# Fitting a minibinder to a PEGA domain

How does a small helical protein hold on to a surface that is part charge and part grease? The site on this target, a bacterial PEGA domain-containing protein, mixes arginines and acidic side chains with loops bearing proline, phenylalanine and isoleucine. A binder has to cover nonpolar groups while leaving charged ones either a partner or access to water.

The target sequence: MSLRPQRFARRALVASLLAFAAACTHGAGRAAVSLRLVRKRGAPRDAGVWIDEEYIGPLSYVAARGVRLPVGKHRITVRKAGYFPWDRMVEADREPIVLDVTLDPIPD

The starting minibinder, 76 residues long: SEEQERRRAKKNLELITTILTLVIKEVKKAKREGASDKEIKRRVRRIPKKHIGELPMSAEEAKRLYKTIVDNAPKI

A model of the two together, with the target as the first chain:
């Protein structure tokens, strides 16, 4: 079992990320719900955003664009070194979802 | 899904193990240098600060882990 990425393994990973993006763009006619993240109280712009353990991008980028979520349960995580993680479970059904994101610094 | 939960649990275990390994090393070093319990806690706090934000867990769970590590460090 190779621990080093090989060309086909990297292409499969990239293809999986592109398929996720393509599913979002080809979701017309599918049940999908908008998710909007709102940075509050100086939440760091460069914190990372994961949905269902898949990296989406920096918080500023995701907040500006929004995300379409397929119907069902999803886990939204925002993380940055030096802060406690922010984590929410949401149920995407019919209503648009808006989440306020604040990150709590870890004390010295 | 079960697969997502397994990946989360595996990542949590790996990161917590890394944190604890670093904490144990730092505590042993601090005790060799004659550090007080207070100084041990101060030195140890820096370790979870660097890593705990990457854990795929809730803020409440992460805060409990942080407190447990720091409060018990001198007893290692």
């Amino acid at each position: 079992m190779s621990l080093r990425p090989q060309r086909f393994a990297r292409r499969a990973l990239v293809a999986s990320l592109l398929a996720f993006a393509a599913a979002c763009t080809h979701g017309a006619g599918r049940a999908a719900v908008s998710l909007r993240l709102v940075r509050k109280r100086g939440a760091p712009r460069d914190a990372g955003v994961w949905i269902d353990e898949e990296y989406i991008g920096p918080l500023s980028y995701v907040a500006a664009r929004g995300v379409r979520l397929p119907v069902g349960k999803h886990r939204i995580t925002v993380r940055k070194a030096g802060y406690f993680p922010w984590d929410r479970m949401v149920e995407a059904d019919r209503e648009p979802i808006v989440l306020d994101v604040t990150l709590d610094p870890i004390p010295d | 899904s079960e697969e997502q939960e397994r990946r989360r649990a595996k990542k949590n275990l790996e990161l917590i193990t890394t944190i604890l390994t670093l904490v144990i090393k730092e505590v042993k070093k601090a005790k060799r240098e004659g550090a007080s319990d207070k100084e041990i806690k101060r030195r140890v706090r820096r370790i979870p600060k660097k890593h705990i934000g990457e854990l795929p867990m809730s803020a409440e769970e992460a805060k409990r882990l942080y407190k447990t590590i720091v409060d018990n460090a001198p007893k290692i």

Every structure and binding effect described here was predicted by computation, not measured. Each mutant was made from the baseline, the best design up to that point, and compared with it.

## Y66K

The first swap was Y66K, and predicted affinity worsened sharply. In the binder's third helix, Y66 had rested against target F84, I106 and P107 and hydrogen-bonded to the P107 backbone. With lysine, the binder could not be placed reliably, probably because a flexible, charged chain is a poor substitute for a ring on a nonpolar patch.

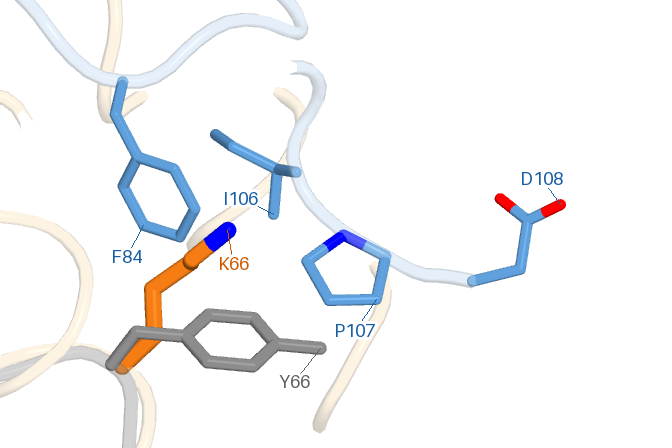
Y66K laid onto the earlier pose, with the old side chain gray, the new one orange, and target F84, I106, P107 and D108 blue. The close-ups each come from a single predicted structure, whose polar contacts are dashed; some don't hold up in repeat predictions, and the text doesn't count them.

## M57F

Against the baseline, the computed outcome for M57F was a large loss. The binder's loop methionine had only grazed target P85 and D87, yet the mutant had no dependable binding pose. Such light contacts explain little, though a rigid ring may not fit where methionine can bend.

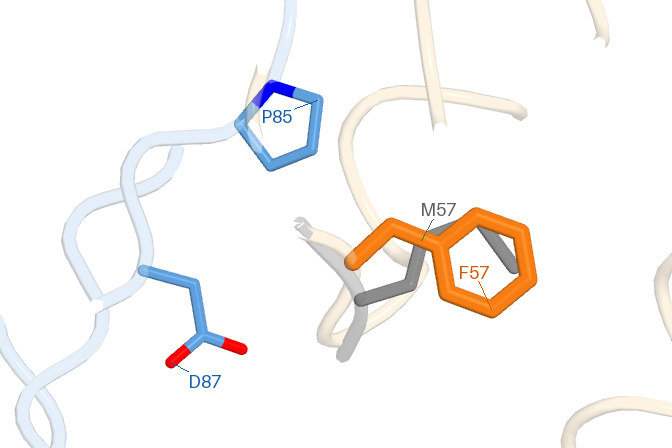
M57F beside target P85 and D87.

## P56S

Predicted affinity for the P56S mutant went up. Proline in the binder's loop had merely brushed target E53 and R79, whereas serine hydrogen-bonded to target E53 and T77. A small hydroxyl-bearing side chain seems well suited to this polar stretch. P56S entered the baseline.

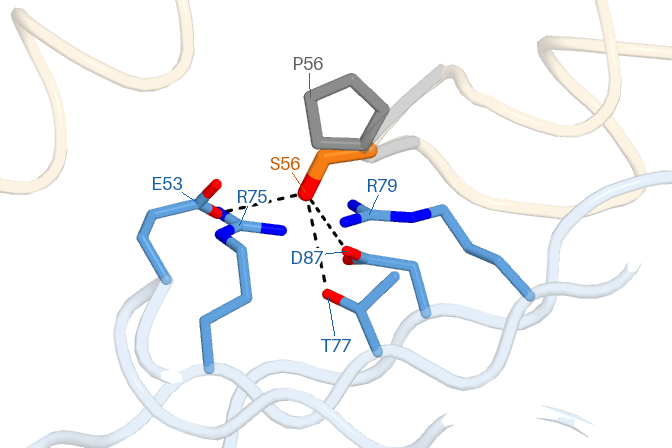
P56S, with the old binder laid onto the new pose, near target E53, R75, T77, R79 and D87.

## R8E

Next came R8E, and modelled affinity fell steeply. In the binder's first helix, R8 had lain against target E53 and R75, despite sharing the latter's charge. Glutamate formed a salt bridge with R75 but sat near the acidic E53. Binder E5 lost its own bridge to R75, while binder R7 gained one to E53. The swap apparently traded one repulsion for another and gave up arginine's packing.

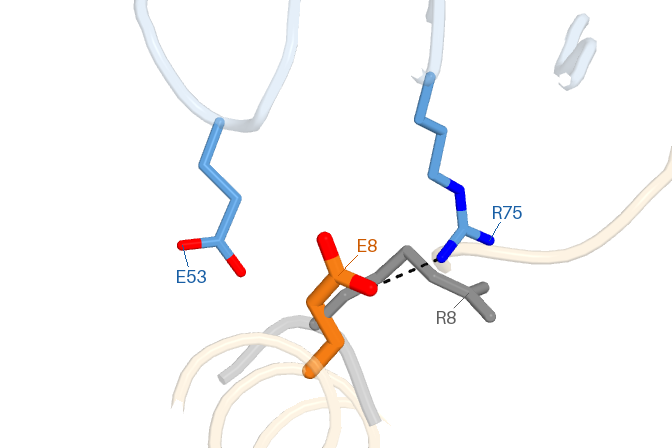
R8E with target E53 and R75.

## E5Y and G53R

Together, E5Y and G53R brought a large predicted loss. Binder E5 had paired with target R75, and G53, in the binder's second helix, had skimmed target residues including R79, K80 and P85. No reliable pose emerged. Arginine could have crowded that basic neighborhood, but this mutant alone could not separate the two swaps.

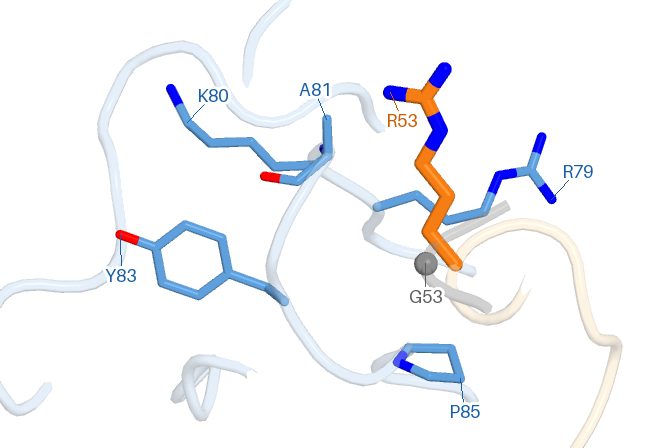
G53R among target R79, K80, A81, Y83 and P85.

## A62R

Predicted affinity for A62R dropped far below the baseline. The alanine, in the binder's third helix, had nestled against target P85, and the mutant could not be positioned with confidence. A long, charged side chain probably has no room at such a close contact.

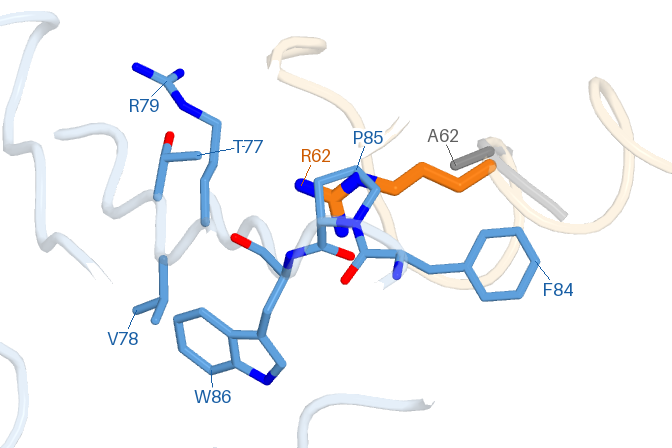
A62R laid onto the earlier pose, with target T77, V78, R79, F84, P85 and W86.

## A62P

With A62P, computed affinity was about maintained. Proline sat against target P85 as alanine had, and binder Q4 gained a hydrogen bond to the target's D52 backbone. Proline often strains helices, but being compact and nonpolar may have been enough here. The baseline kept alanine.

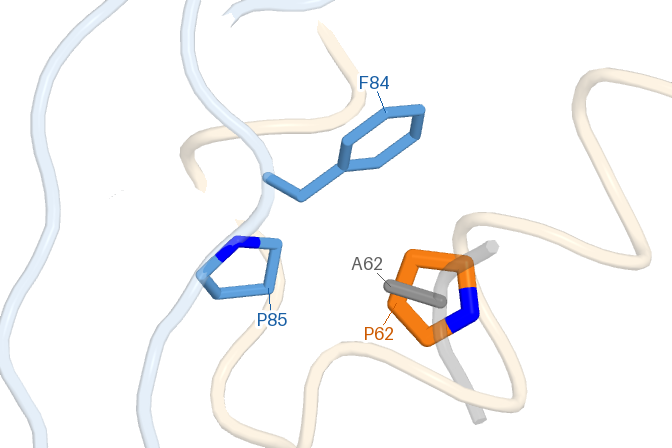
A62P next to target F84 and P85.

## E54D

The predicted outcome for E54D was a wash. Glutamate in the binder's second helix had made only glancing contact with target R79. The aspartate mutant formed a backbone hydrogen bond to it, with no evident benefit, and was not kept.

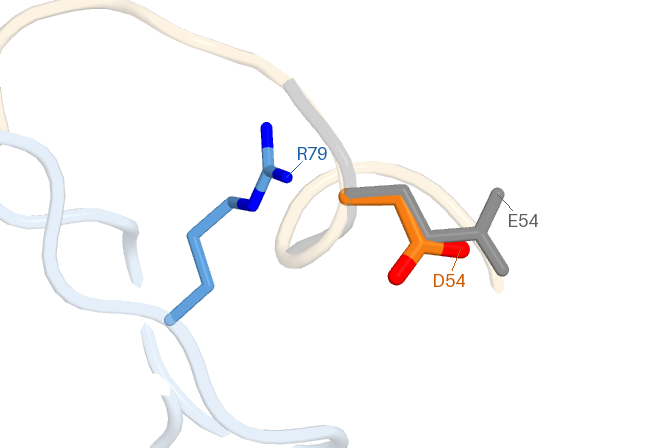
E54D near target R79, with the old binder laid onto the new pose.

## R8F

Predicted affinity for the R8F mutant went down. Phenylalanine still packed against target E53 and R75 and removed the like-charge pairing. As with R8E, though, binder E5 lost its bridge to R75 and binder R7 gained one to E53. Arginine may support the local charge network in a way that packing alone cannot, and it stayed.

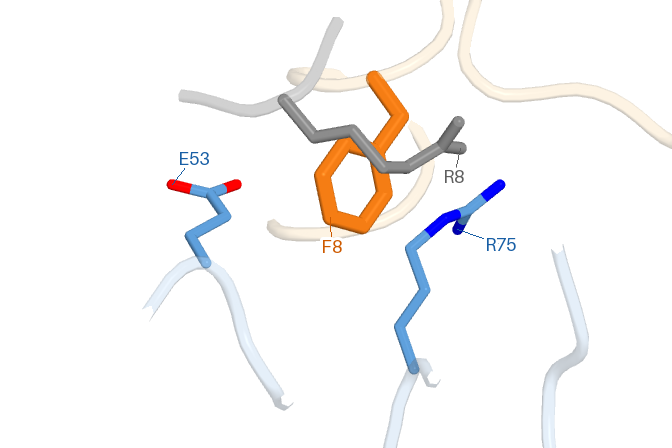
R8F with target E53 and R75.

## Q4L and K11R

Q4L and K11R went in together, and modelled affinity improved. Both lie in the binder's first helix. Leucine leaned on target D52 just as glutamine had. K11 had by now formed a salt bridge with target E53, whereas R11 sat near the like-charged target R79. These contacts do not explain the gain, and neither swap can claim it alone. Both were carried forward.

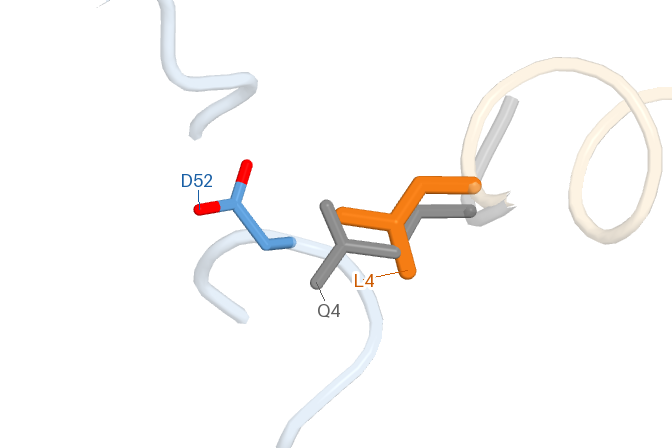
Q4L beside target D52.

## E54G

Against the new baseline, E54G was a computed draw. Glycine, like the binder's glutamate before it, hardly met target R79, which suggests that the side chain had contributed little. The baseline was unchanged.

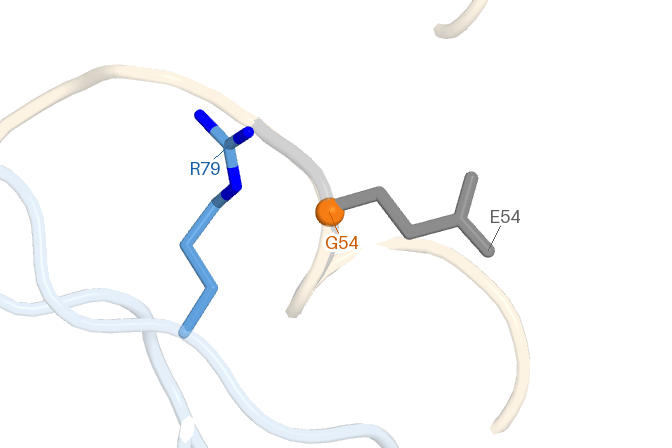
E54G near target R79.

## P48N

Predicted affinity rose for the P48N mutant. Both residues only grazed target I106, so the contacts offer no explanation. Position 48 lies in the binder's second helix, and replacing proline, which lacks a backbone NH, may have steadied it. P48N joined the baseline.

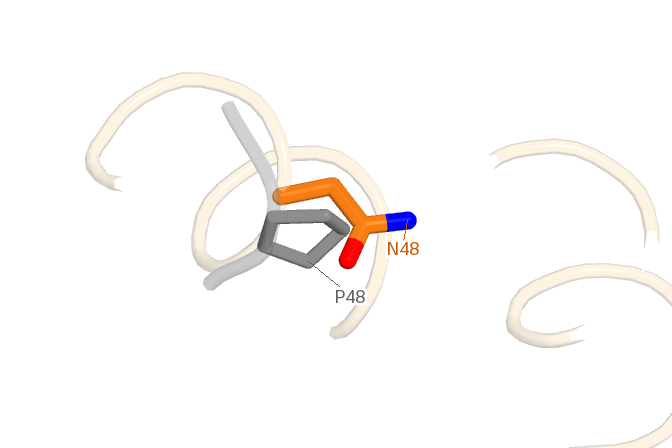
P48N, with no target residue close enough to be drawn.

## E5Y

E5Y was then tried alone, and expected affinity held about level. The binder lost its E5 salt bridge to target R75, and tyrosine found no lasting partner. Binder S56, by now hydrogen-bonded to target T77 and D87, switched to target R79. The bridge thus looked dispensable, which points to G53R in the earlier double mutant, although the baseline had since changed. E5Y was not kept.

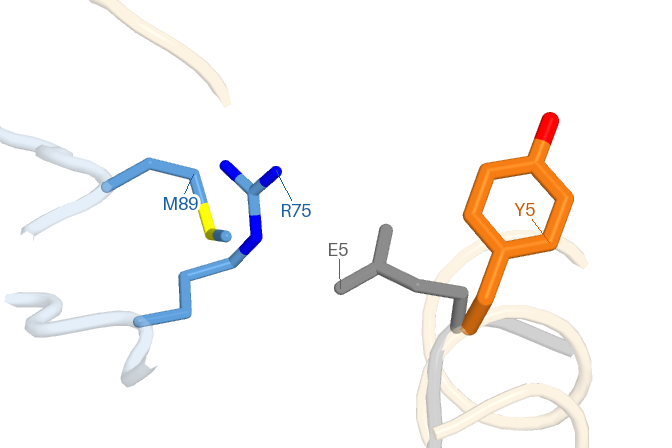
E5Y with target R75 and M89.

## E5L and L55Y

The modelled outcome for E5L with L55Y was a heavy loss. Binder position 5 again let go of target R75, and S56 again moved to target R79, while binder R8 gained salt bridges to target E53 and D87. In the binder's loop, L55 had lightly touched target R79 and P85, and tyrosine added only a brush with T77. Since E5Y had been tolerated, the bulkier loop residue is the likelier cause, but it was never tested alone.

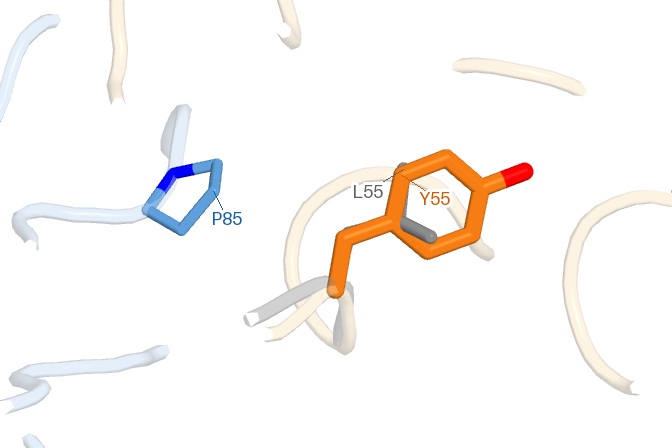
L55Y beside target P85.

## M57H and S58M

Predicted affinity plunged for the mutant carrying M57H and S58M. Both original loop residues had skimmed target P85 and D87, with binder M57 also reaching target W86. As with M57F, no trustworthy pose emerged. Methionine at 57 may help shape the loop, although S58M could also be responsible.

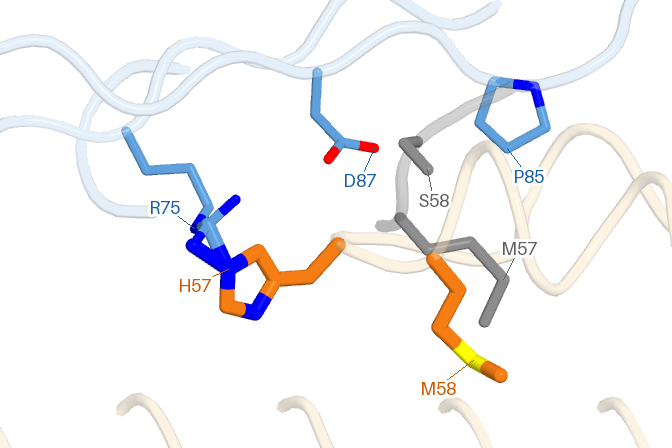
M57H and S58M with target R75, P85 and D87.

## E54A

The E54A swap left computed affinity much the same. Binder E54 had grazed target R79 and A81, and alanine grazed only R79. Binder S56 also lost its hydrogen bond to target D87, at no apparent cost. The baseline retained glutamate.

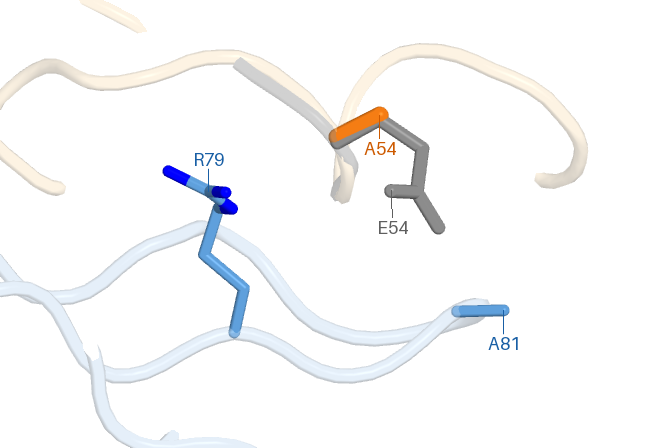
E54A near target R79 and A81.

## R7K

For R7K, the predicted result was neither gain nor loss. In this baseline, the binder's first-helix arginine had no persistent contact with the target, and neither did lysine. Exchanging one positive side chain for another probably mattered little there, and R7 stayed.

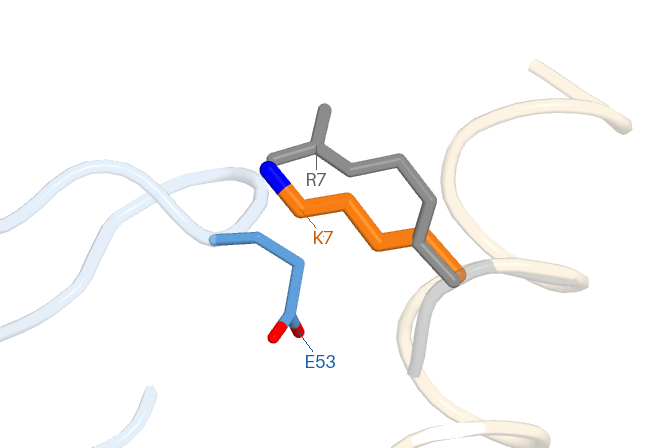
R7K with target E53.

## E54R

Predicted affinity for the E54R mutant stayed about the same. Glutamate's faint contacts with target R79 and A81 gave way to a faint one with R79 alone. Even reversing the charge made little difference, suggesting that this binder side chain is mostly exposed to water. The swap was not adopted.

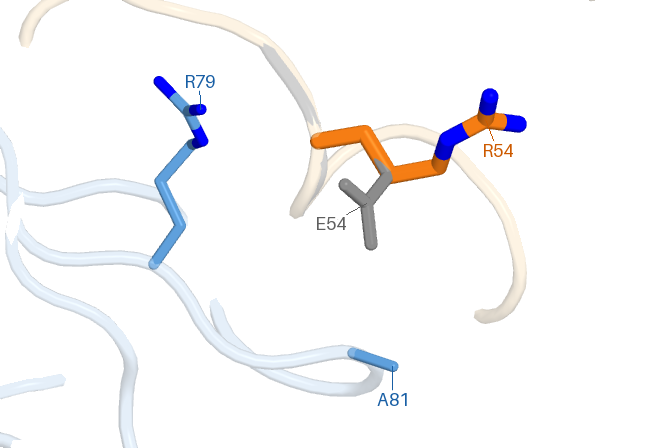
E54R near target R79 and A81.

## K49Y

With K49Y, modelled affinity was roughly maintained. Lysine in the binder's second helix had packed against target I106 and formed a salt bridge with D108. Tyrosine lay against target G82, I106 and D108, while binder R45 lost its hold on D108. Added packing may have offset the lost polar contacts, and the baseline kept lysine.

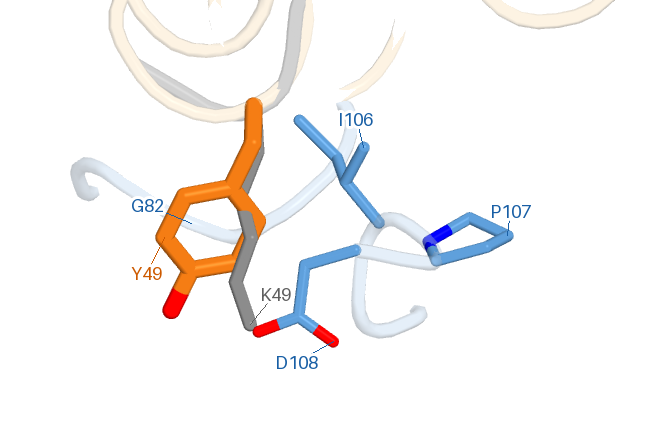
K49Y with target G82, I106, P107 and D108.

## The resulting design

The best design combined Q4L, K11R, P48N and P56S. It was predicted to bind far better than the starting minibinder, with a confidently modelled interface.

Its sequence: SEELERRRAKRNLELITTILTLVIKEVKKAKREGASDKEIKRRVRRINKKHIGELSMSAEEAKRLYKTIVDNAPKI

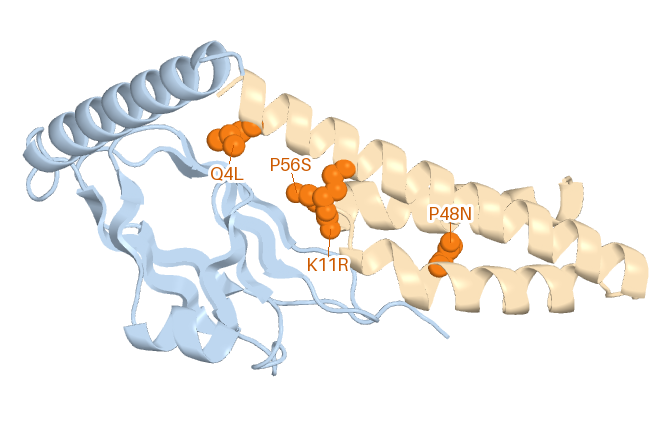
The whole final complex, with the target pale blue, the binder pale orange, and the side chains changed by Q4L, K11R, P48N and P56S as orange spheres.

## What this target wants from a binder

The predictions favor close cover of the target's nonpolar loops. Binder Y66 supplied a ring against target F84, I106 and P107, plus a hydrogen bond, with binder I52 packing alongside. Binder position 62 suited a compact, nonpolar residue against target P85, whose backbone paired with that of binder A59. Around this patch, binder K63 met target D104, and binder R45 and K49 met target D108, although tyrosine served about as well at 49.

On the polar side, the predictions favor a small hydrogen-bonding residue, serine, at binder position 56, and arginine at 8 against target E53 and R75. They also favor binder L4 and R11 as a pair, and asparagine over proline at 48. Binder position 54 accepted every residue tried, and E5Y and R7K made little difference.

The swaps to avoid, by these predictions, are lysine at binder position 66, arginine at 62, glutamate or phenylalanine at 8, and phenylalanine at 57. G53R, L55Y, M57H and S58M also deserve caution, though each appeared only in a double mutant. Light contact with the target did not always mean that a position was free to change.